# Reading an Interface: A Minibinder for an Oligoflexus Antitoxin

The target is an antitoxin from Oligoflexus with an Xre/MbcA/ParS toxin-binding domain; the chain used here may be one domain of the full protein.

Target sequence: MSVKSKQAMSDAERAEKQNRAVCRAIFVTRQDLGLKTVDLAKILDVNVRTINRWENEELIPGLDEKRHLREAASHLIAIFRSLAAMFSSAQDREAWIKTAHPELVDAPLEIMKGSMEGLIQVRRYLDYVRGRGA

The site is mostly helical. Small and nonpolar residues (Ala21, Val22, Ala25, Val28, Ile77, Phe80, Ala84, Ala85) lie among many basic ones (Arg14, Lys17, Arg20, Arg24, Arg81, Arg93, Arg130). Asp32 is a rare acidic spot, and Met9, Phe87 and Ser88 sit in loops.

The binder is a 75-residue minibinder that meets this site mainly through its helices 2 and 3.

Starting binder: DELYRRLSRSLRNEVEFVIKIFRSRRYSNAEDAKIFIETLINLFVDDDGGSPDSRLIREYLRSFVRDFVRERFDR

Co-folded model of the target and the binder:
Amino acid sequence: MSVKSKQAMSDAERAEKQNRAVCRAIFVTRQDLGLKTVDLAKILDVNVRTINRWENEELIPGLDEKRHLREAASHLIAIFRSLAAMFSSAQDREAWIKTAHPELVDAPLEIMKGSMEGLIQVRRYLDYVRGRGA
Amino acid sequence: DELYRRLSRSLRNEVEFVIKIFRSRRYSNAEDAKIFIETLINLFVDDDGGSPDSRLIREYLRSFVRDFVRERFDR
């Protein structure tokens, strides 16, 4: 048994490593898009102290158990993925998210900060623009 | 490599950003690196039924980490 236990990683250890990877992806995304801590807090619907703690610890505790947080993070990541595909420079990605667009009426960042519906709206708009939606 | 050259500019942008995140930290061993990159693949690559573009990105990133691990951990 000892040989197999030395080679096996527990489900808990794997889940923690995965949660740390998601955490890092979120904060690199924040930096690349020029988002303030308060912006990220509003998008993920948590307070600023929580964002600061996650950044300091490089872990989002219980992410696998918090469905609304996973969904918000998933949409934020999908938005960034689309922007990364469309624009090669961080400056262009940041400008896009902070500038009002006629079809969205307001700046995408302000829409994203307003509600989960707004976050999904921006994600879906970018899916449409990239692929000209079916 | 040959695989990178087959990527469109848009796909190269996605791959390069995923690699930027991957390079933003250090790894203690091969399993640590493999878990990290597989997590990023699941976050950043479309799950669109295995389209050619999605398969190409996944193949490239997995090849990238395999080479990274071999160079750093498997001598």

Every structure and outcome below is a computer model's prediction, and no experiment has tested any of them. Each mutant is compared with the parent sequence, meaning the best design so far, and replaces it only if predicted to bind better.

## Ile35 to Trp, Thr39 to Val, Leu40 to Met

All three positions lie on binder helix 3. In the parent sequence, Ile35 packs against target Met9 and Lys17, Thr39 against Gln18 and Ala21, and Leu40 only grazes Ala21 and Ala25. Is this triple mutant worth synthesizing if the goal is tighter binding?

Result: No, it is predicted to bind much worse. Trp35 leaves Met9 for Lys17, Gln18 and Ala21, Val39 hardly meets Ala21, and Met40 packs more fully on Ala21 and Ala25. Binder Glu31 also loses its salt bridge with target Arg14. The bulk of Trp35 may disturb the fit, but the substitutions are not separated.

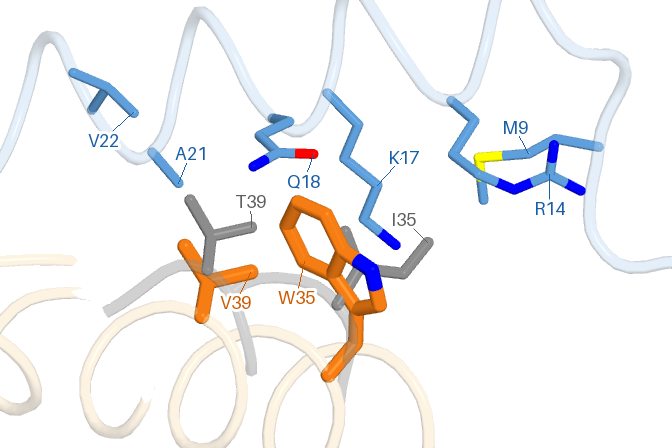
Binder Ile35 to Trp and Thr39 to Val, with the old side chains gray, the new ones orange and target residues including Met9, Lys17, Gln18 and Ala21 blue. Throughout, dashed lines are the polar contacts of just the one model drawn; some don't hold up in repeat predictions, and the text doesn't count them.

## Glu14 to Lys, Phe17 to Leu, Ile35 to Thr

On binder helix 2, Glu14 packs on target Ala85 and forms a salt bridge with Arg130, while Phe17 packs on Val28, Asp32 and Phe80. Ile35 is again the residue over Met9 and Lys17. Any binding penalty from these substitutions?

Result: Yes, a large predicted penalty. The model finds no trustworthy arrangement for the mutant, so its new contacts cannot be read. One plausible factor is charge, since Lys14 puts a positive group where an acid faced Arg130.

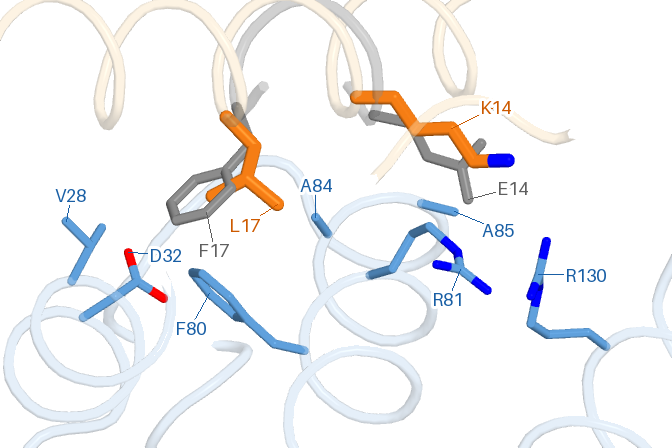
Binder Phe17 to Leu and Glu14 to Lys, drawn with target residues including Val28, Phe80, Ala85 and Arg130.

## Arg25 to Glu, Ile35 to Ala, Leu40 to Lys

Binder Arg25, in the loop after helix 2, packs on target Arg24. Ile35 covers Met9 and Lys17, and Leu40 lightly touches Ala21 and Ala25. Is the combination expected to be affinity-enhancing or affinity-reducing?

Result: Expected to be strongly reducing. Again no reliable pose emerges. Lys40 would place a charge beside two alanines, which is a likely poor match, though any of the three substitutions could be responsible.

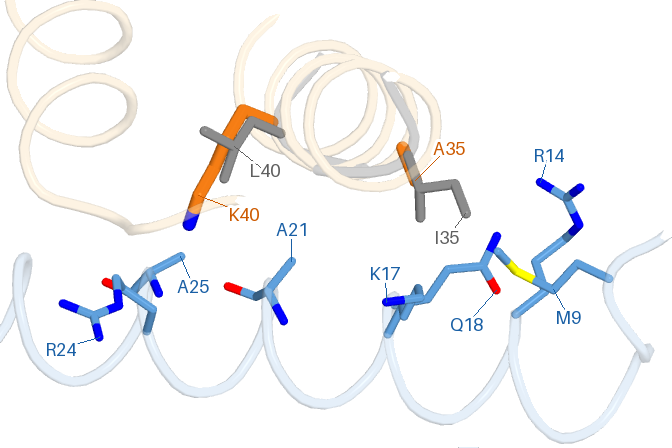
Binder Ile35 to Ala and Leu40 to Lys, with the variant laid onto the earlier design's pose near target Met9, Lys17, Ala21 and Ala25.

## Ser10 to Arg, Asp48 to Glu

Ser10, on binder helix 2, packs on target Ala85. Asp48, in a loop, has no steady contact with the target. What does this pair do to the binding of the binder?

Result: It is predicted to impair binding, plainly but not drastically. Arg10 still packs on Ala85 but sits near the like-charged Arg130, and Glu48 remains without a steady contact. Elsewhere, binder Leu43 loses its backbone hydrogen bond to Arg81, and binder Asp46 loses its salt bridge with the same arginine. That lost charge pairing may explain the drop.

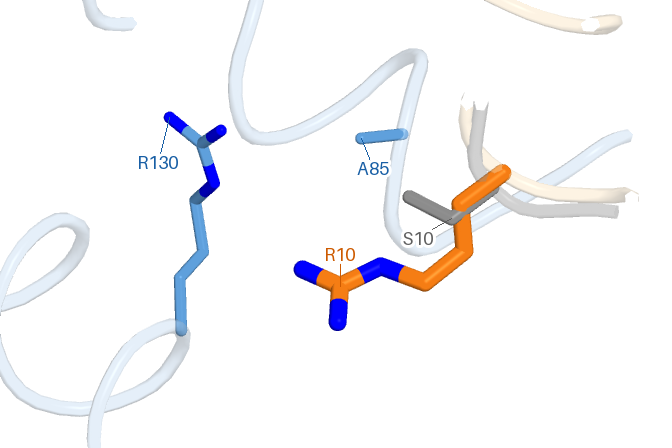
Binder Ser10 to Arg, drawn with target Ala85 and Arg130.

## Ser10 to Arg, Phe17 to Val, Asp32 to Glu

The parent sequence still has Ser10 on target Ala85 and Phe17 on Val28, Asp32 and Phe80. Binder Asp32, on helix 3, forms a salt bridge with target Lys17. True or false: this mutant binds the target less tightly than the parent sequence does?

Result: False; it is predicted to bind more tightly, by a clear margin. Arg10 packs on Ala85 and Gly133, and its side chain hydrogen-bonds to the backbone of Arg130. Val17 meets Phe80 and Ala84, and Glu32 keeps the Lys17 salt bridge while also packing on that lysine. Binder Asp46 now pairs with Arg130 as well as Arg81, which may help, although some contacts from Ser24, Leu43 and Phe44 disappear. All three substitutions are carried forward together.

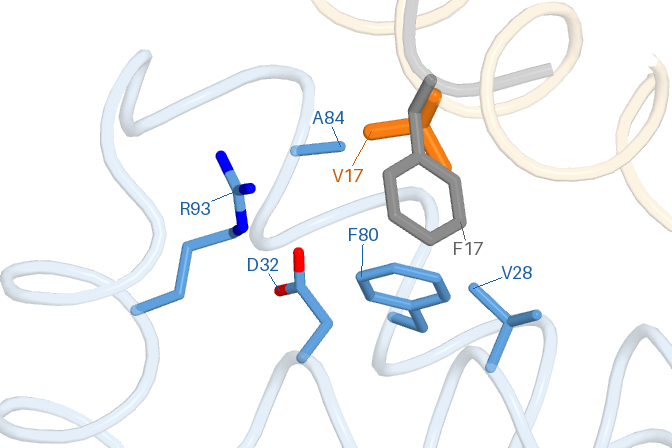
Binder Phe17 to Val, drawn with target Val28, Asp32, Phe80, Ala84 and Arg93.

## Arg10 to Ala, Ser24 to Ala

Arg10 now touches target Ala85, Gly133 and the backbone of Arg130. Ser24, near the end of binder helix 2, makes a backbone hydrogen bond to target Arg24. Is this double mutant worth synthesizing for tighter binding?

Result: No, it probably binds far worse, according to the model. Ala10 keeps only Ala85, and Ala24 just brushes Arg24 without the hydrogen bond. The shorter side chain at position 10 reaches less of the target, a possible contributor.

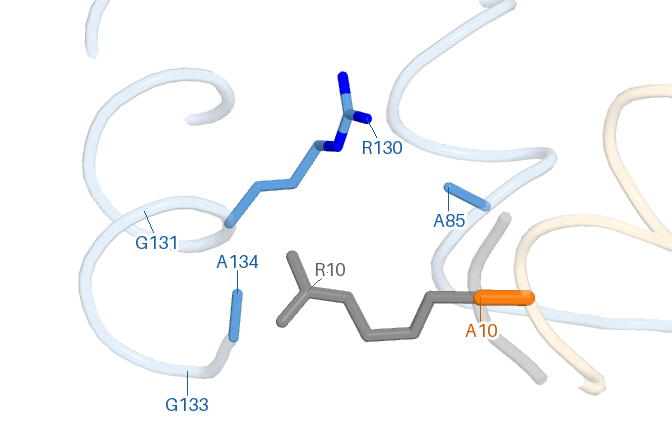
Binder Arg10 to Ala, drawn with target residues including Ala85, Arg130 and Gly133.

## Ile35 to Met, Phe36 to Leu

On binder helix 3, Ile35 packs on target Met9, Arg14 and Lys17, while Phe36 packs on Ala21 and Arg24. Any binding penalty from this pair?

Result: Yes, a large one is predicted. Met35 loses Arg14, and Leu36 loses Arg24. Farther away, binder Phe44 no longer packs on target Phe80, and losing that aromatic contact may contribute.

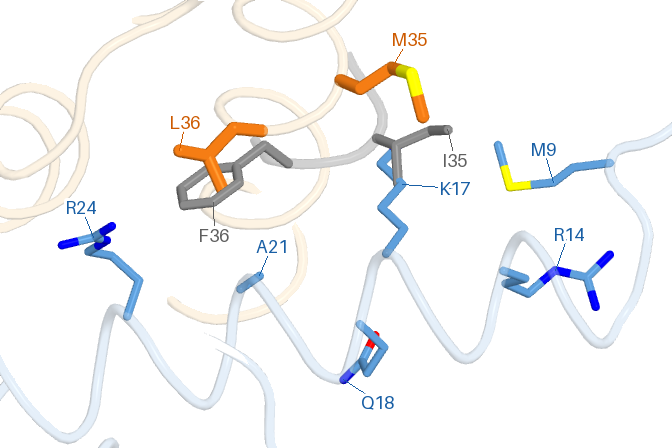
Binder Ile35 to Met and Phe36 to Leu, drawn with target residues including Met9, Arg14, Lys17, Ala21 and Arg24.

## Arg25 to Glu, Glu32 to Ser

Binder Arg25 grazes target Arg24, and binder Glu32 packs on and pairs with target Lys17. Is this charge rearrangement expected to be affinity-enhancing or affinity-reducing?

Result: Expected to be neither; predicted binding is about the same. Glu25 forms salt bridges with target Arg20 and Arg24, though it sits near the target's like-charged Glu58. Ser32 only skims Met9 and Lys17. The new charge pairs may offset the lost one. The parent sequence is kept.

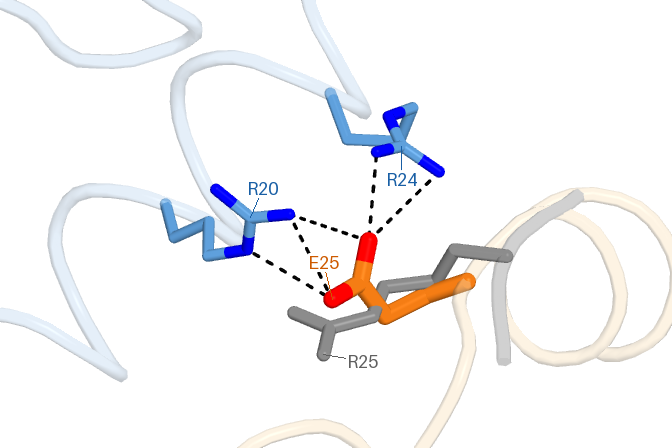
Binder Arg25 to Glu, drawn with target Arg20 and Arg24.

## Ser24 to Gln, Glu31 to Asp, Leu43 to Met

Ser24 holds target Arg24 through its backbone. Binder Glu31 packs on Met9 and forms a salt bridge with Arg14, and Leu43 packs on Val22. What do these three substitutions do to binding?

Result: They are predicted to impair it severely. Gln24 keeps the backbone hydrogen bond, and Met43 even adds Ile77 to Val22. Asp31, however, barely meets Lys6 and loses both earlier partners. Its shorter side chain may be part of the cost.

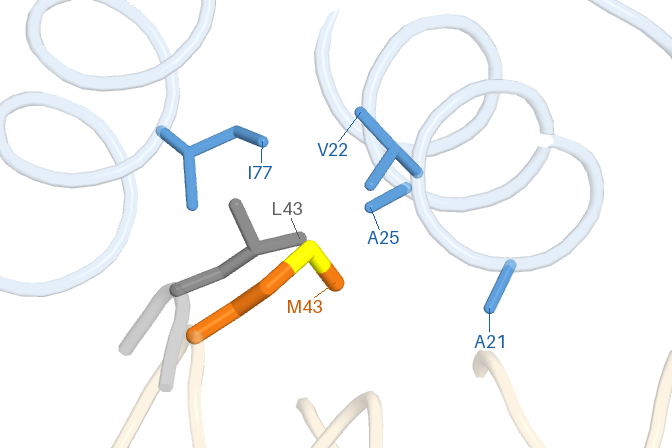
Binder Leu43 to Met, drawn with target Ala21, Val22, Ala25 and Ile77.

## Phe36 to Tyr, Leu40 to Met

Phe36 packs on target Ala21 and Arg24; Leu40 makes slight contact with Ala21 and Ala25. True or false: the mutant binds the target less tightly than the parent sequence?

Result: True, it is predicted to bind much less tightly. Yet Tyr36 keeps both partners, Met40 packs more fully on both alanines, and binder Leu43 gains Ile77. The contacts do not explain this result.

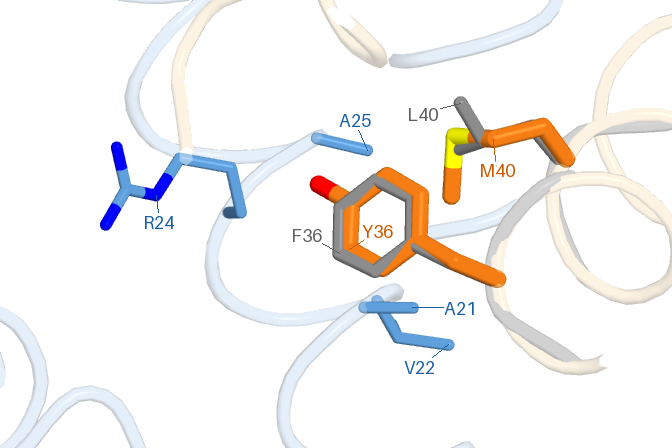
Binder Phe36 to Tyr and Leu40 to Met, drawn with target Ala21, Val22, Arg24 and Ala25.

## Ile35 to Thr, Asp46 to Asn

Ile35 covers target Met9, Arg14 and Lys17. Asp46, in a binder loop, forms salt bridges with Arg81 and Arg130. Is this mutant worth making in pursuit of tighter binding?

Result: No, the prediction is much weaker binding. Thr35 keeps only Lys17, and Asn46 has no steady partner. Asparagine is neutral and cannot replace the salt bridges, a likely part of the loss.

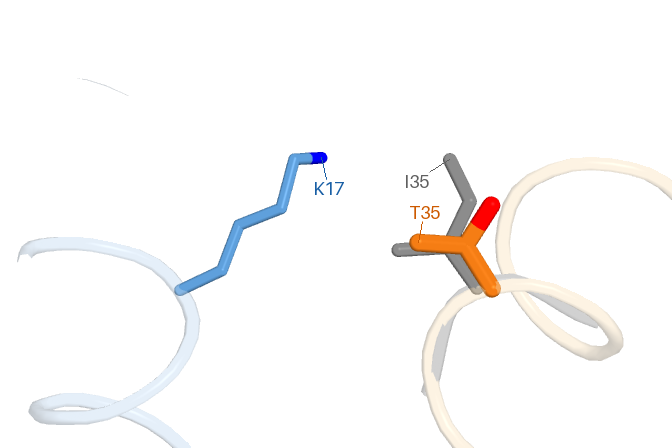
Binder Ile35 to Thr, with the old binder laid onto the new pose and target Lys17 drawn.

## Asn13 to Val, Phe36 to Asp

Asn13, on binder helix 2, packs on target Ser88, while Phe36 rests on Ala21 and Arg24. Any binding penalty from this pair?

Result: Yes, a large predicted penalty. Val13 turns to Ala84, and Asp36 forms a salt bridge with Arg24. Meanwhile binder Val17 loses Ala84, and Ser24 loses its backbone hydrogen bond. The new charge pair apparently does not compensate, but the contacts do not show which substitution costs more.

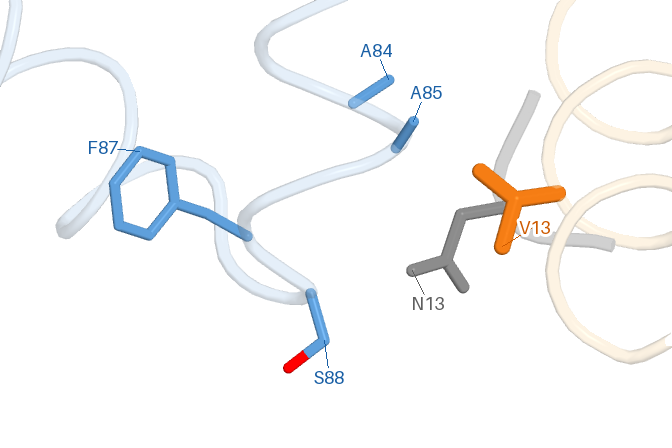
Binder Asn13 to Val, drawn with target Ala84, Ala85, Phe87 and Ser88.

## Ile21 to Gln, Leu43 to Tyr, Phe44 to Met

Binder Ile21 packs on target Arg24, Ala25 and Val28, and Leu43 on Val22. Phe44 packs on Ile77, Phe80 and Arg81, with a backbone hydrogen bond to Arg81. Is the trio expected to be affinity-enhancing or affinity-reducing?

Result: Expected to be strongly reducing. Tyr43 spreads over Val22, Ala73, Ser74 and Ile77, but Gln21 loses Arg24 and Met44 loses Phe80. Polar Gln21 may suit its nonpolar neighbors, Ala25 and Val28, poorly.

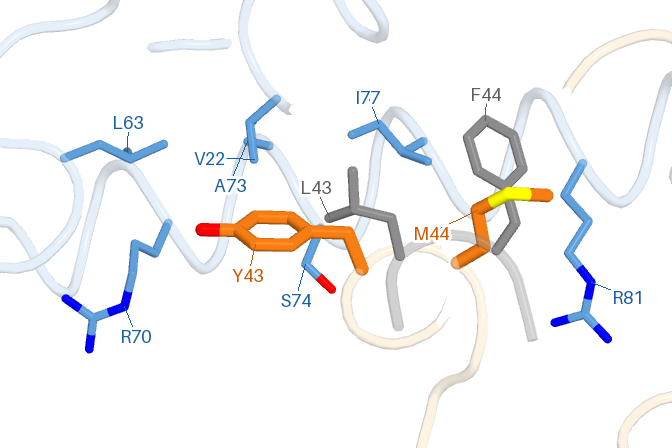
Binder Leu43 to Tyr and Phe44 to Met, drawn with target residues including Val22, Ala73, Ser74, Ile77 and Arg81.

## Glu14 to Met, Ser24 to Asn

Glu14 packs on target Arg81 and Ala85 and forms salt bridges with Arg81 and Arg130. Ser24 keeps its backbone hydrogen bond to Arg24. What does this pair do to binding?

Result: It is predicted to impair binding strongly. Met14 only skims Arg81 and Ala84, while Asn24 retains the backbone bond. Binder Lys20 also loses its salt bridge with target Asp32, which may contribute.

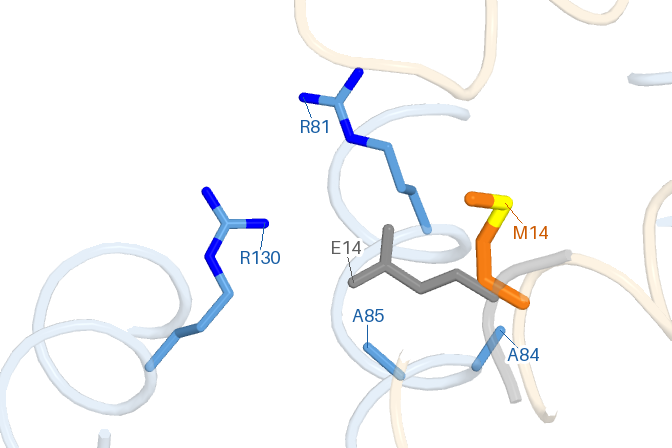
Binder Glu14 to Met, drawn with target Arg81, Ala84, Ala85 and Arg130.

## Glu14 to Leu, Phe36 to Ala

The same Glu14, with its two arginine partners, is replaced again, this time alongside Phe36, which packs on target Ala21 and Arg24. True or false: this mutant binds less tightly than the parent sequence?

Result: False; it is predicted to bind more tightly, by a clear margin. Leu14 packs on Arg81 alone, and Ala36 just touches Ala21. Ser24's backbone bond is lost, but Arg25 packs on Arg24, Ile35 reaches Gln18, and Leu43 regains a backbone hydrogen bond to Arg81. These gains may outweigh the losses. Both substitutions are carried forward as a pair.

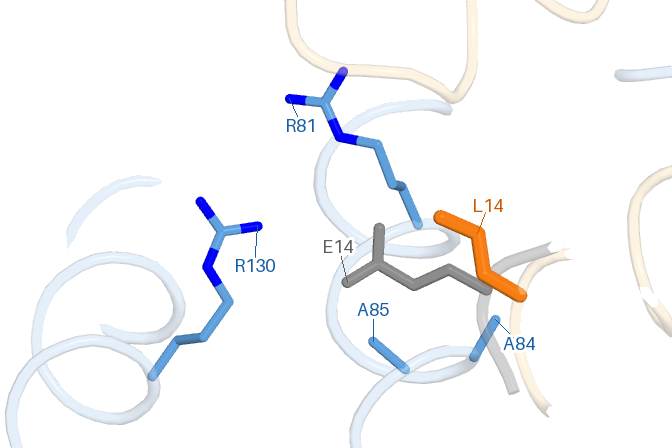
Binder Glu14 to Leu, drawn with target Arg81, Ala84, Ala85 and Arg130.

## Arg9 to Gln, Glu31 to Val, Leu40 to His

Arg9 has no steady target contact. Binder Glu31 packs on target Met9, and Leu40 grazes Ala21 and Ala25. Is this mutant worth synthesizing for tighter binding?

Result: No, it is predicted to bind far worse, and the model offers no dependable pose. More polar His40 may sit poorly beside the alanines, but the cause cannot be isolated.

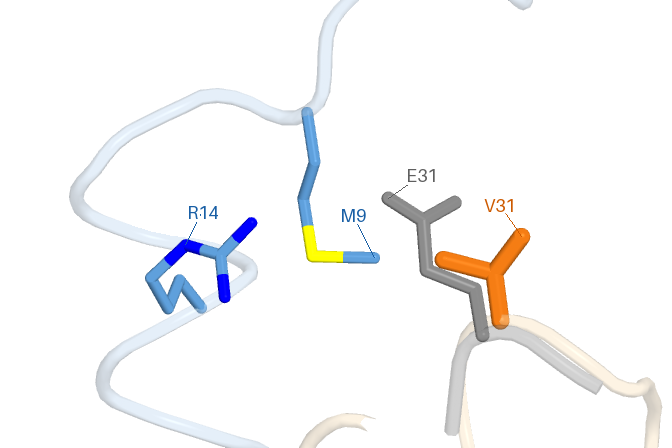
Binder Glu31 to Val, with the variant laid onto the earlier design's pose near target Met9 and Arg14.

## Arg10 to Pro, Glu32 to Lys

Arg10 packs on target Ala85 despite the nearby positive charge of Arg130, and binder Glu32 packs on Lys17. Any binding penalty here?

Result: Yes, a large one is predicted. Pro10 still meets Ala85, but Lys32 has no steady contact and the whole pose shifts. Leu14 loses Arg81, while Glu31 and Ile35 lose Met9. Proline commonly disrupts helices, a plausible cause for the shift.

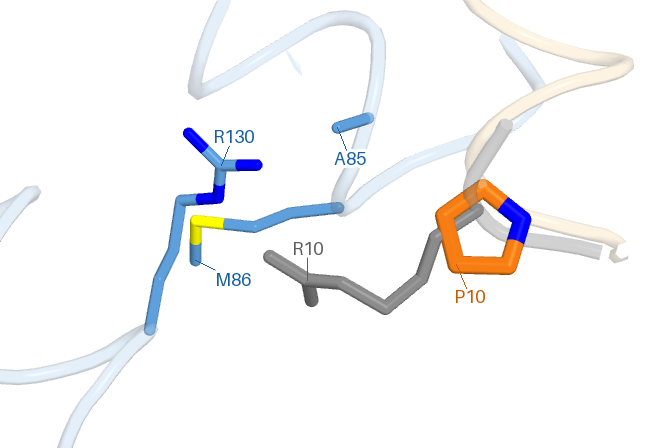
Binder Arg10 to Pro, drawn with target Ala85, Met86 and Arg130.

## Glu31 to Ser, Glu32 to Val, Leu40 to Phe

The neighboring acids Glu31 and Glu32 pack on target Met9 and Lys17 respectively, and Leu40 lightly touches Ala21 and Ala25. Is the triple substitution expected to be affinity-enhancing or affinity-reducing?

Result: Expected to be strongly reducing, with no pose firm enough to interpret. Removing two acids at once near a basic surface may hurt, though Phe40 could matter too.

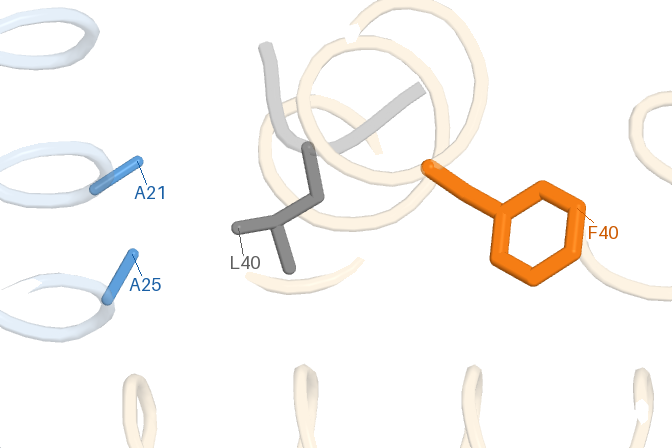
Binder Leu40 to Phe, with the variant laid onto the earlier design's pose near target Ala21 and Ala25.

## Asn13 to Tyr, Ile21 to Leu, Phe44 to Lys

Asn13's side chain hydrogen-bonds to the backbone of target Ala85 and packs on Ser88. Ile21 packs on Arg24, Ala25 and Val28, and Phe44 on Ile77, Phe80 and Arg81. What do these substitutions do to binding?

Result: They are predicted to impair it severely, and no settled pose appears. Lys44 would bring a positive charge toward Arg81, a likely source of repulsion, but the three effects remain entangled.

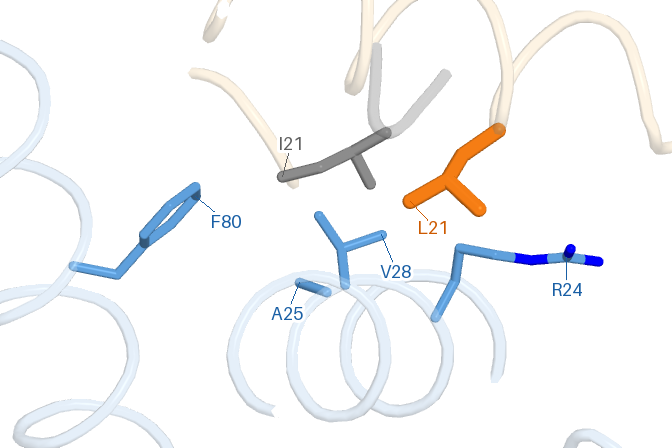
Binder Ile21 to Leu, drawn with target Arg24, Ala25, Val28 and Phe80.

## The best design

The best design is the parent sequence left standing: the starting binder with Ser10 to Arg, Glu14 to Leu, Phe17 to Val, Asp32 to Glu and Phe36 to Ala. It is predicted to bind far better than the start, with a confidently modelled interface.

Best binder: DELYRRLSRRLRNLVEVVIKIFRSRRYSNAEEAKIAIETLINLFVDDDGGSPDSRLIREYLRSFVRDFVRERFDR

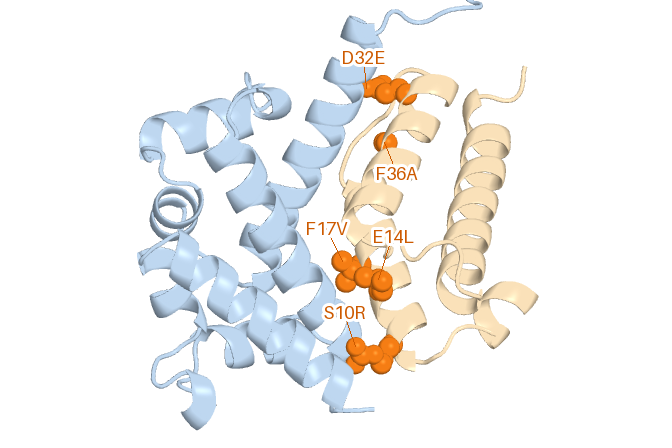
The whole final complex, with the target pale blue, the binder pale orange and the side chains that differ from the start shown as orange spheres.

## What this target wants from a binder

The predictions favor nonpolar side chains where binder helices 2 and 3 meet the target's nonpolar patches. Ile21 sits over Ala25 and Val28, Leu43 over Val22 and Ile77, and Phe44 over Ile77 and Phe80. Ile35 covers Met9 and Lys17, and every mutant that replaces it falls far behind, though always with other changes present. Leu40 touches little, yet every mutant altering it also does much worse.

Bigger is not always better. Val17 and Ala36 both belong to improved combinations, so large aromatics are not required there. Leu14 likewise appears in a gain, whereas mutants with Lys14 or Met14 lose ground.

Around the basic residues, the predictions favor well-placed acids: Asp46 near Arg81 and Arg130, Glu31 by Met9, and Glu32 by Lys17. Position 32 has some latitude, since Ser32 is tolerated alongside Glu25. Lys20 suits the target's Asp32, and Asn13 suits the backbone of Ala85.

Best avoided are proline within helix 2, added positive charge facing the arginines without a compensating contact, and several changes at once to the nonpolar core. Arg10 shows that a positive residue can still belong to a better design. Because substitutions were always tested in groups, these are leanings about positions, not proven single effects.